The target was a BON domain-containing protein from Paraburkholderia. Its site comprised the edge of a β-sheet, a neighboring helix and a sheet face bearing a tryptophan.

Target sequence: MTASSAKTIKAYNRKLRRDVLQALAKSHQLDSQQTISVRVSGGAVTLTGWVSSADQVDKAGAIAQSVPGVKSVNNKIGVSIPR

Starting minibinder, 67 residues: SLPVEVDVLPIAADGAIGTATVTAPSDDPLEINLAMIEEFERRGLTRLARDGREFLAVMRERRRRAQ

Predicted structure:
């Protein structure tokens, strides 16, 4: 796909980012006292932030992958209490 | 490098407390995480900010070892 309009691509990425964020916010599977950030480029979602356990990392990644339009998830979320 | 926007979902003890869009000076995960920490401090989310700084220290150590 050849994109001739950078503005259209930016709008699509921004919408996808919001959709992923909303899915994470509505999931009720995510614990308290943690944070997740979402960045999107070309259908690839990058997750960063820190969460309470490896299970939370996996849950956040699965939720992001479930969002329509997401082609891949680069899950860079860390665990805030590493030991 | 160009500034980047990320959407942040802070989750407090009583659930998600809204969202923020944060601008970091680059797409470097360290810079993005630092920008998130500063936003949490501005909002008075001191525990989230403290936990973030501890994780940032872990990130910096891992980078040093990975060279």
């Amino acid at each position: 796909m050849t994109a001739s309009s950078a503005k259209t691509i930016k709008a699509y990425n921004r919408k996808l980012r919001r959709d992923v964020l909303q899915a994470l916010a509505k999931s009720h599977q995510l614990d308290s006292q943690q944070t997740i950030s979402v960045r999107v480029s070309g259908g690839a979602v990058t997750l960063t932030g820190w969460v309470s356990s490896a299970d939370q990392v996996d849950k956040a990644g699965a939720i992001a992958q479930s969002v329509p339009g997401v082609k891949s998830v680069n899950n860079k979320i860390g665990v805030s209490i590493p030991r | 490098s160009l500034p980047v926007e990320v959407d942040v979902l802070p989750i407090a003890a009583d659930g998600a407390i809204g969202t923020a869009t944060v601008t970091a000076p680059s797409d470097d995960p360290l810079e993005i995480n630092l920008a998130m920490i500063e936003e949490f401090e501005r909002r008075g989310l001191t525990r989230l900010a403290r936990d973030g700084r501890e994780f940032l220290a872990v990130m910096r150590e891992r980078r040093r070892r990975a060279q």

All structures and effects on binding were computed, and none was tested experimentally.

The binder's first strand paired with the target through backbone hydrogen bonds from Asp7, Leu9 and Ile11, while its helices covered target Trp50. Each round altered the baseline, the best design so far. Below, residues belong to the binder unless labeled as the target's.

## Round 1

The first variant had leucine in place of Glu5, valine in place of Thr21 and methionine in place of Phe40. Glu5 had formed a salt bridge with target Arg17, which Thr21 grazed; Phe40 had rested against target Thr35 and Trp50.

The predicted verdict for binding was impairment. No reliable bound arrangement emerged, so the lost charge and lost ring were only possible causes.

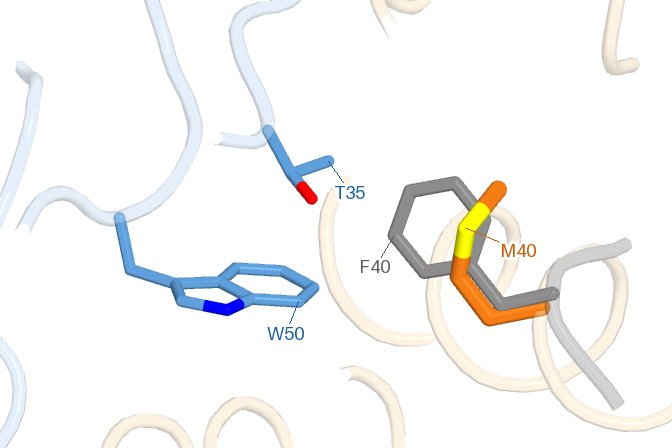
Methionine (orange) in place of Phe40 (gray), with target Thr35 and Trp50 (blue). In every panel, a dashed line is a polar contact in that particular model; only those that persist from model to model count as bonds in the text.

## Round 2

Phenylalanine went in place of Pro10, which grazed target Gln34 and Thr35, and asparagine in place of Met59, which lacked steady target contact.

The variant was predicted to bind more strongly and became the baseline. Neither position gained contacts. Removing proline may have regularized the pairing strand, although neither replacement was tested alone.

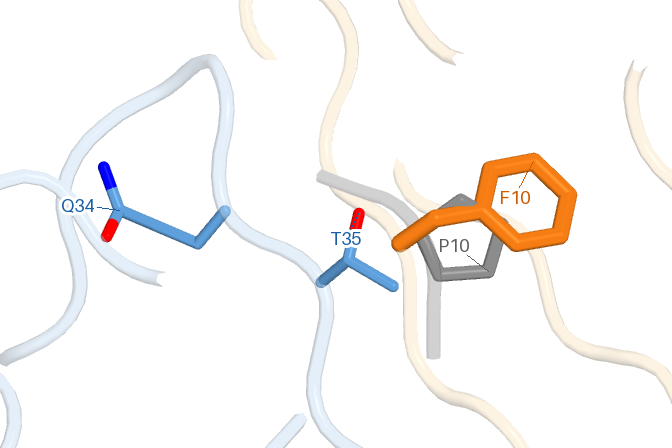
Phenylalanine in place of Pro10, with target Gln34 and Thr35.

## Round 3

Histidine was tried in place of Asn33, which lay against target Trp50.

The computed result was parity with the baseline, which was retained. His33 kept that contact and hydrogen-bonded to the backbone of target Gly49, perhaps merely repaying the cost of displacing water.

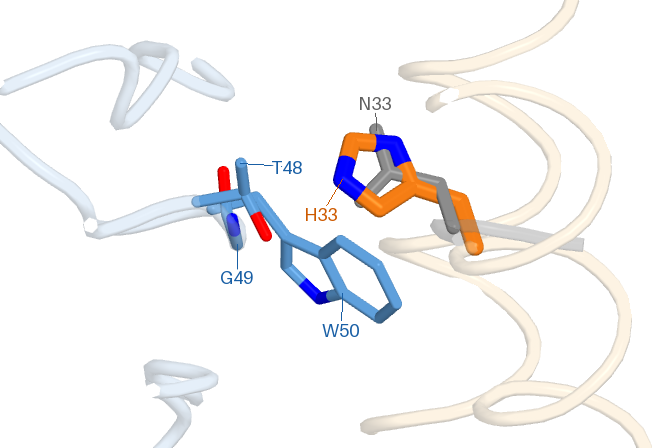
Histidine in place of Asn33, with target Thr48, Gly49 and Trp50.

## Round 4

This round put glutamate in place of Arg50, which had no lasting target contact, and glutamine in place of Gly52, which brushed target Trp50.

Predicted affinity was compromised. Gln52 hydrogen-bonded to target Thr35, but Asn33 and Met36 lost their packing against target Trp50. A side chain at position 52 may have wedged the first helix away.

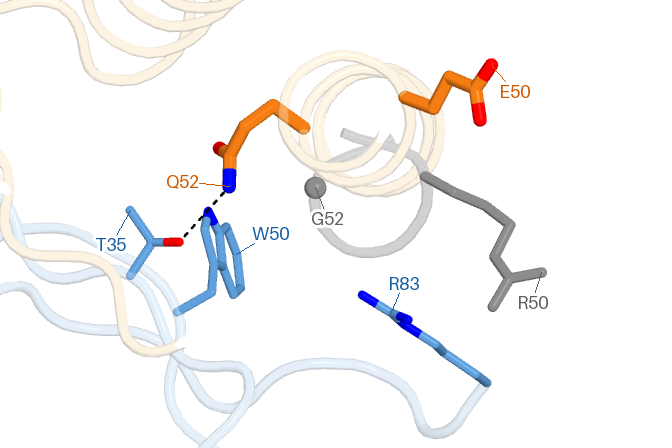
Glutamine in place of Gly52 and glutamate in place of Arg50, with target Thr35, Trp50 and Arg83.

## Round 5

Proline returned in place of Phe10, with glutamine in place of both Asn59 and Ala66. Only Phe10 had touched the target, lightly, at its Gln34 and Thr35.

With these replacements, modeled binding was impaired. Contacts at the three positions were unchanged. Together with round 2, this suggested that proline suited the strand poorly, though position 59 changed both times.

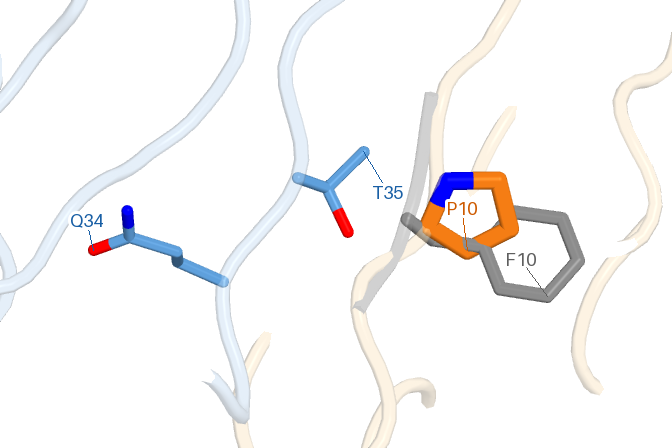
Proline in place of Phe10, with target Gln34 and Thr35.

## Round 6

Glutamine went in place of Glu5, the salt-bridge partner of target Arg17, and histidine in place of Leu9, which met target Leu24 and Ala25.

The variant was expected to bind about as strongly as the baseline and was not adopted. The bridge disappeared, while His9 preserved backbone pairing and contacted target Leu21, Ala25 and Gln34. Either the bridge mattered little or the new packing compensated.

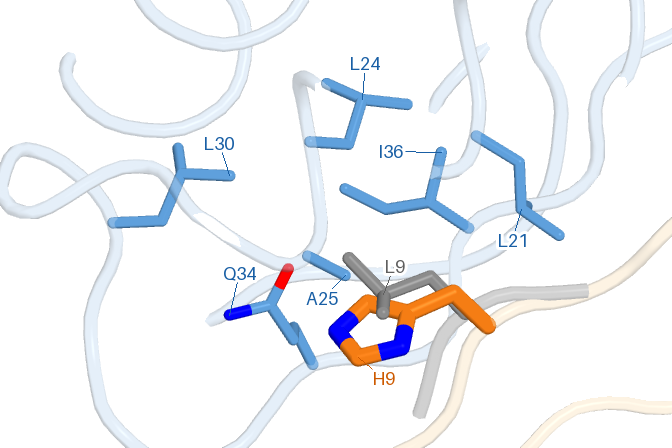
Histidine in place of Leu9, with target Leu21, Leu24, Ala25 and Gln34.

## Round 7

The replacements were tyrosine in place of Asp7, leucine in place of Asn33 and threonine in place of Phe55. Asp7 had formed a salt bridge with target Arg17. The others had touched target Trp50, with Phe55 also covering target Gly78 to Ser80.

The result was a large predicted loss. Both salt bridges to target Arg17 vanished and Thr55 scarcely reached the target, although Leu33 still packed against it. Lost charge pairing and aromatic bulk were both plausible causes.

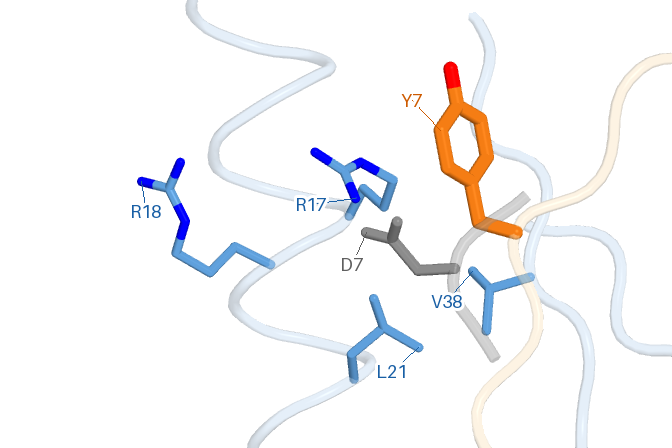
Tyrosine in place of Asp7, with target Arg17, Leu21 and Val38.

## Round 8

Tyrosine alone was introduced in place of Gly52, which skimmed target Trp50.

Computed affinity was compromised. Tyr52 packed against and hydrogen-bonded to that tryptophan, but Asn33 and Met36 lost hold of it, as in round 4. Glycine probably left room that the interface needed.

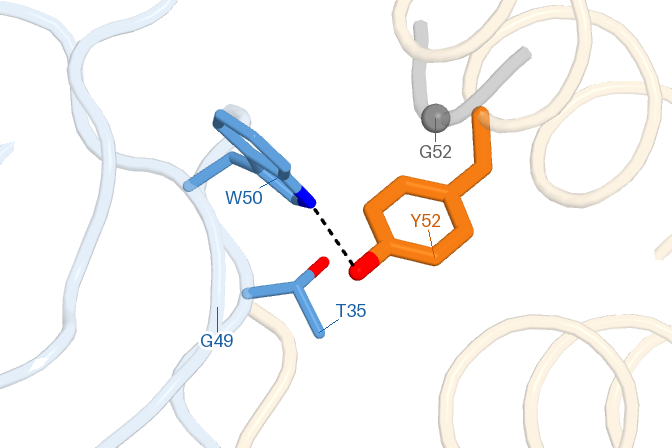
Tyrosine in place of Gly52, with target Thr35, Gly49 and Trp50.

## Round 9

Glutamate was put in place of Val58, a second-helix residue without persistent target contact.

The predicted verdict was improvement, and the variant became the baseline. Glu58 made no steady contact either, so the contacts left the gain unexplained.

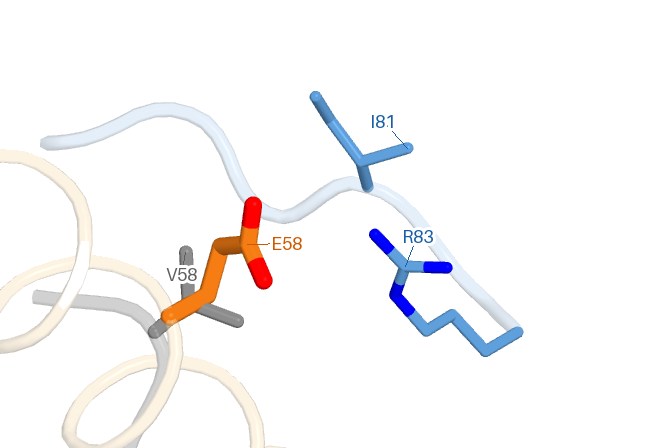
Glutamate in place of Val58, with target Ile81 and Arg83.

## Round 10

This variant carried phenylalanine in place of Val6, glutamine in place of Met36 and tyrosine in place of Leu48. Val6 had contacted target Ser37 and Arg39, and Met36 target Thr35, Ser37 and Trp50; Leu48 had made only glancing contacts.

It was predicted to bind less strongly than the baseline. Phe6 kept the same partners, Gln36 hydrogen-bonded to target Ser37 and Tyr48 reached target Gln33. Reduced packing at position 36, or the loss of Asp27's salt bridge to target Arg39, may have outweighed these additions.

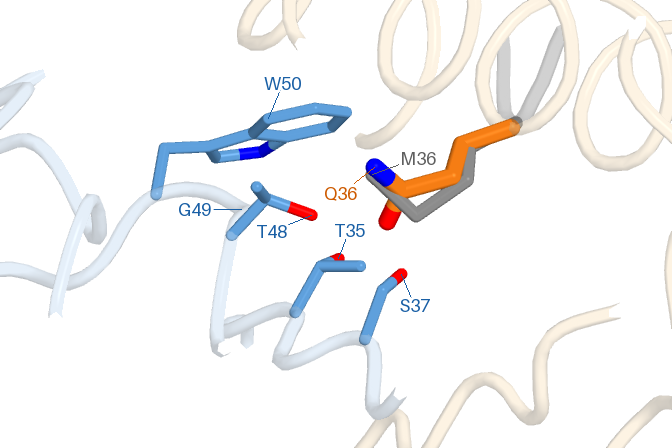
Glutamine in place of Met36, with target Thr35, Ser37 and Trp50.

## Round 11

Aspartate went in place of Val4, which leaned on target Arg39, and isoleucine in place of Glu58, which had no steady partner.

The result was a computed gain, and both were carried forward. Asp4 only grazed target Arg39 and Val40, and Ile58 target Ser80, while Asn33 gained a hydrogen bond to target Thr48. Attraction between aspartate and the nearby arginine possibly contributed.

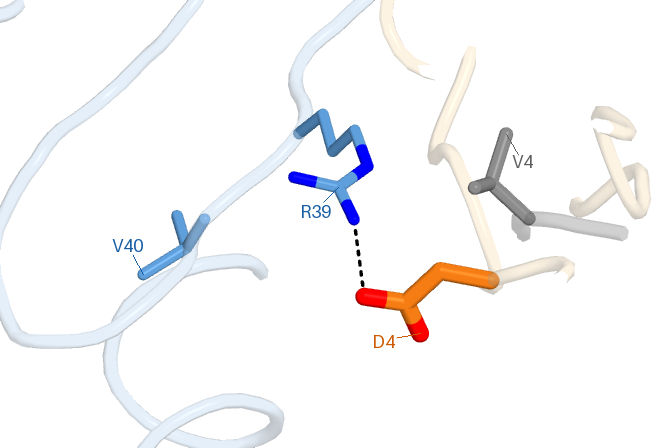
Aspartate in place of Val4, with target Arg39 and Val40.

## Round 12

Arginine was tried in place of Leu9, which sat against target Leu24 and Ala25, with threonine in place of Asp51, which brushed target Trp50.

Predicted affinity was severely compromised. Arg9 kept its backbone pairing but exchanged target Leu24 for target Leu21; Thr51 remained peripheral. A charge on this nonpolar patch was probably costly, although its effect was not isolated.

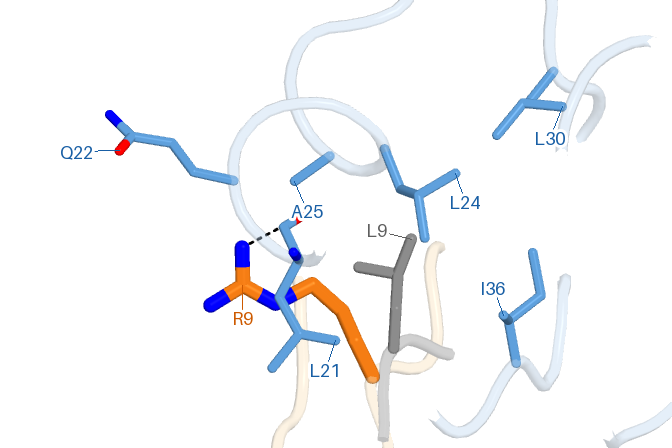
Arginine in place of Leu9, with target Leu21, Leu24, Ala25 and Ile36.

## Round 13

The replacements were valine in place of Thr19, arginine in place of Glu41 and glutamine in place of Arg43. Only Thr19, on the second strand, had a steady partner, target Leu21.

The modeled verdict was improvement, giving a new baseline. Val19 met the same leucine, plausibly a better match without threonine's hydroxyl. Backbone hydrogen bonds also appeared from Ala24 to target Arg39 and from Asp27 to target Thr48. Arg41 and Gln43 stayed off the interface but could have contributed indirectly.

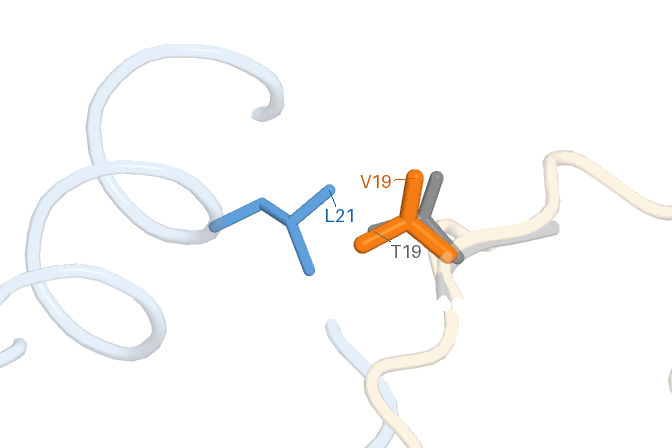
Valine in place of Thr19, with target Leu21.

## Round 14

Valine went in place of Asn33, which by then hydrogen-bonded to target Thr35.

The variant was predicted to bind about as strongly as the baseline, which stood. Val33 packed against target Trp50 instead, apparently an even trade.

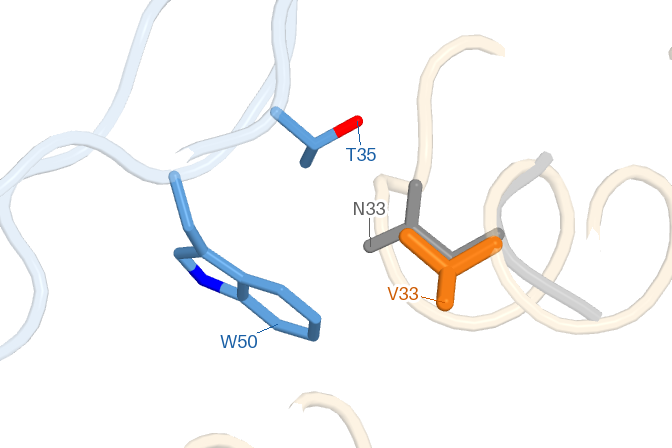
Valine in place of Asn33, with target Thr35 and Trp50.

## Round 15

This round put arginine in place of Asp7, alanine in place of Val19 and lysine in place of Asp27. Asp7 had paired with target Arg17, Val19 had touched target Leu21, and Asp27 had bridged target Arg39 and Lys76.

The computed result was a large loss, with no dependable bound structure. Repulsion from the target's basic residues was a likely cause, perhaps compounded by alanine's smaller surface.

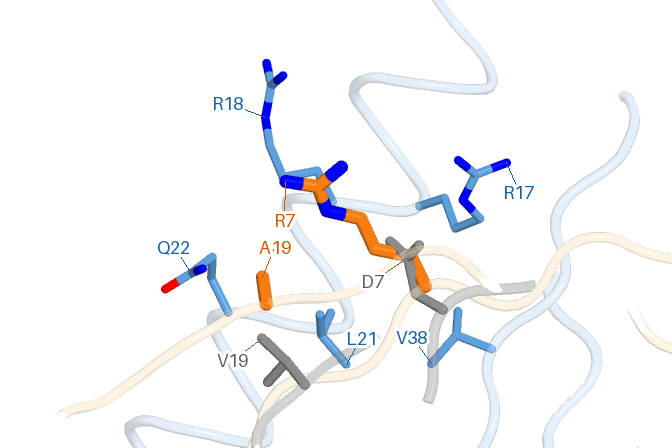
Arginine in place of Asp7 and alanine in place of Val19, overlaid on the baseline pose, with target Arg17, Leu21 and Val38.

## Round 16

Lysine was introduced in place of Pro29, which lay against target Gly49 and Trp50 at the start of the first helix.

Expected affinity was severely compromised, and the binder could not be placed with confidence. Proline probably supplied both a compact contact and a rigid start to the helix.

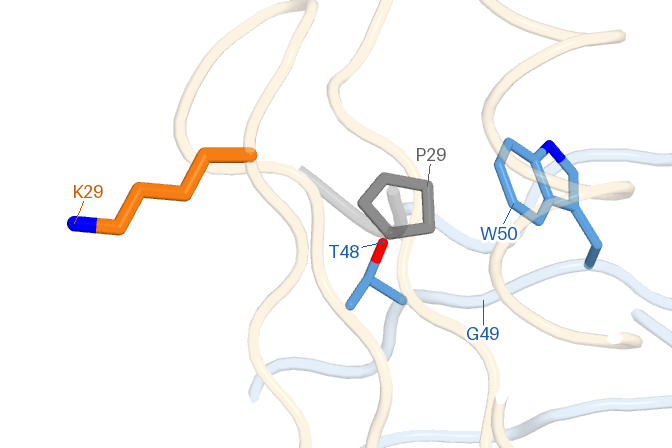
Lysine in place of Pro29, overlaid on the baseline pose, with target Thr48, Gly49 and Trp50.

## What the predictions favored

The best design came from round 13 and far surpassed the start in predicted binding, with a confidently modeled interface. It had acquired Asp4, Phe10, Val19, Arg41, Gln43, Ile58 and Asn59.

Final sequence: SLPDEVDVLFIAADGAIGVATVTAPSDDPLEINLAMIEEFRRQGLTRLARDGREFLAINRERRRRAQ

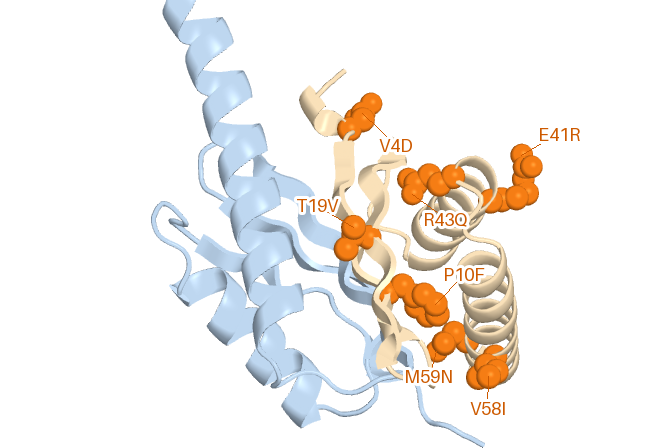
The final complex, with the target pale blue, the binder pale orange and the changed side chains as orange spheres.

The predictions favored a strand paired through positions 7, 9 and 11, preferably without proline at 10. Acidic side chains at 7 and 27 complemented target Arg17, Arg39 and Lys76, while nonpolar Leu9 and Val19 suited the target helix. Around target Trp50, the preferred residues were proline at 29, glycine at 52 and, less certainly, phenylalanine at 55, with methionine at 36 beside target Thr35. Position 33 accepted asparagine, histidine or valine.

The clearest things to avoid were lysine at 29 and bulk at 52. Combined replacements also argued against positive charge at 7, 9 or 27, and against gaining a hydrogen bond at the expense of existing packing.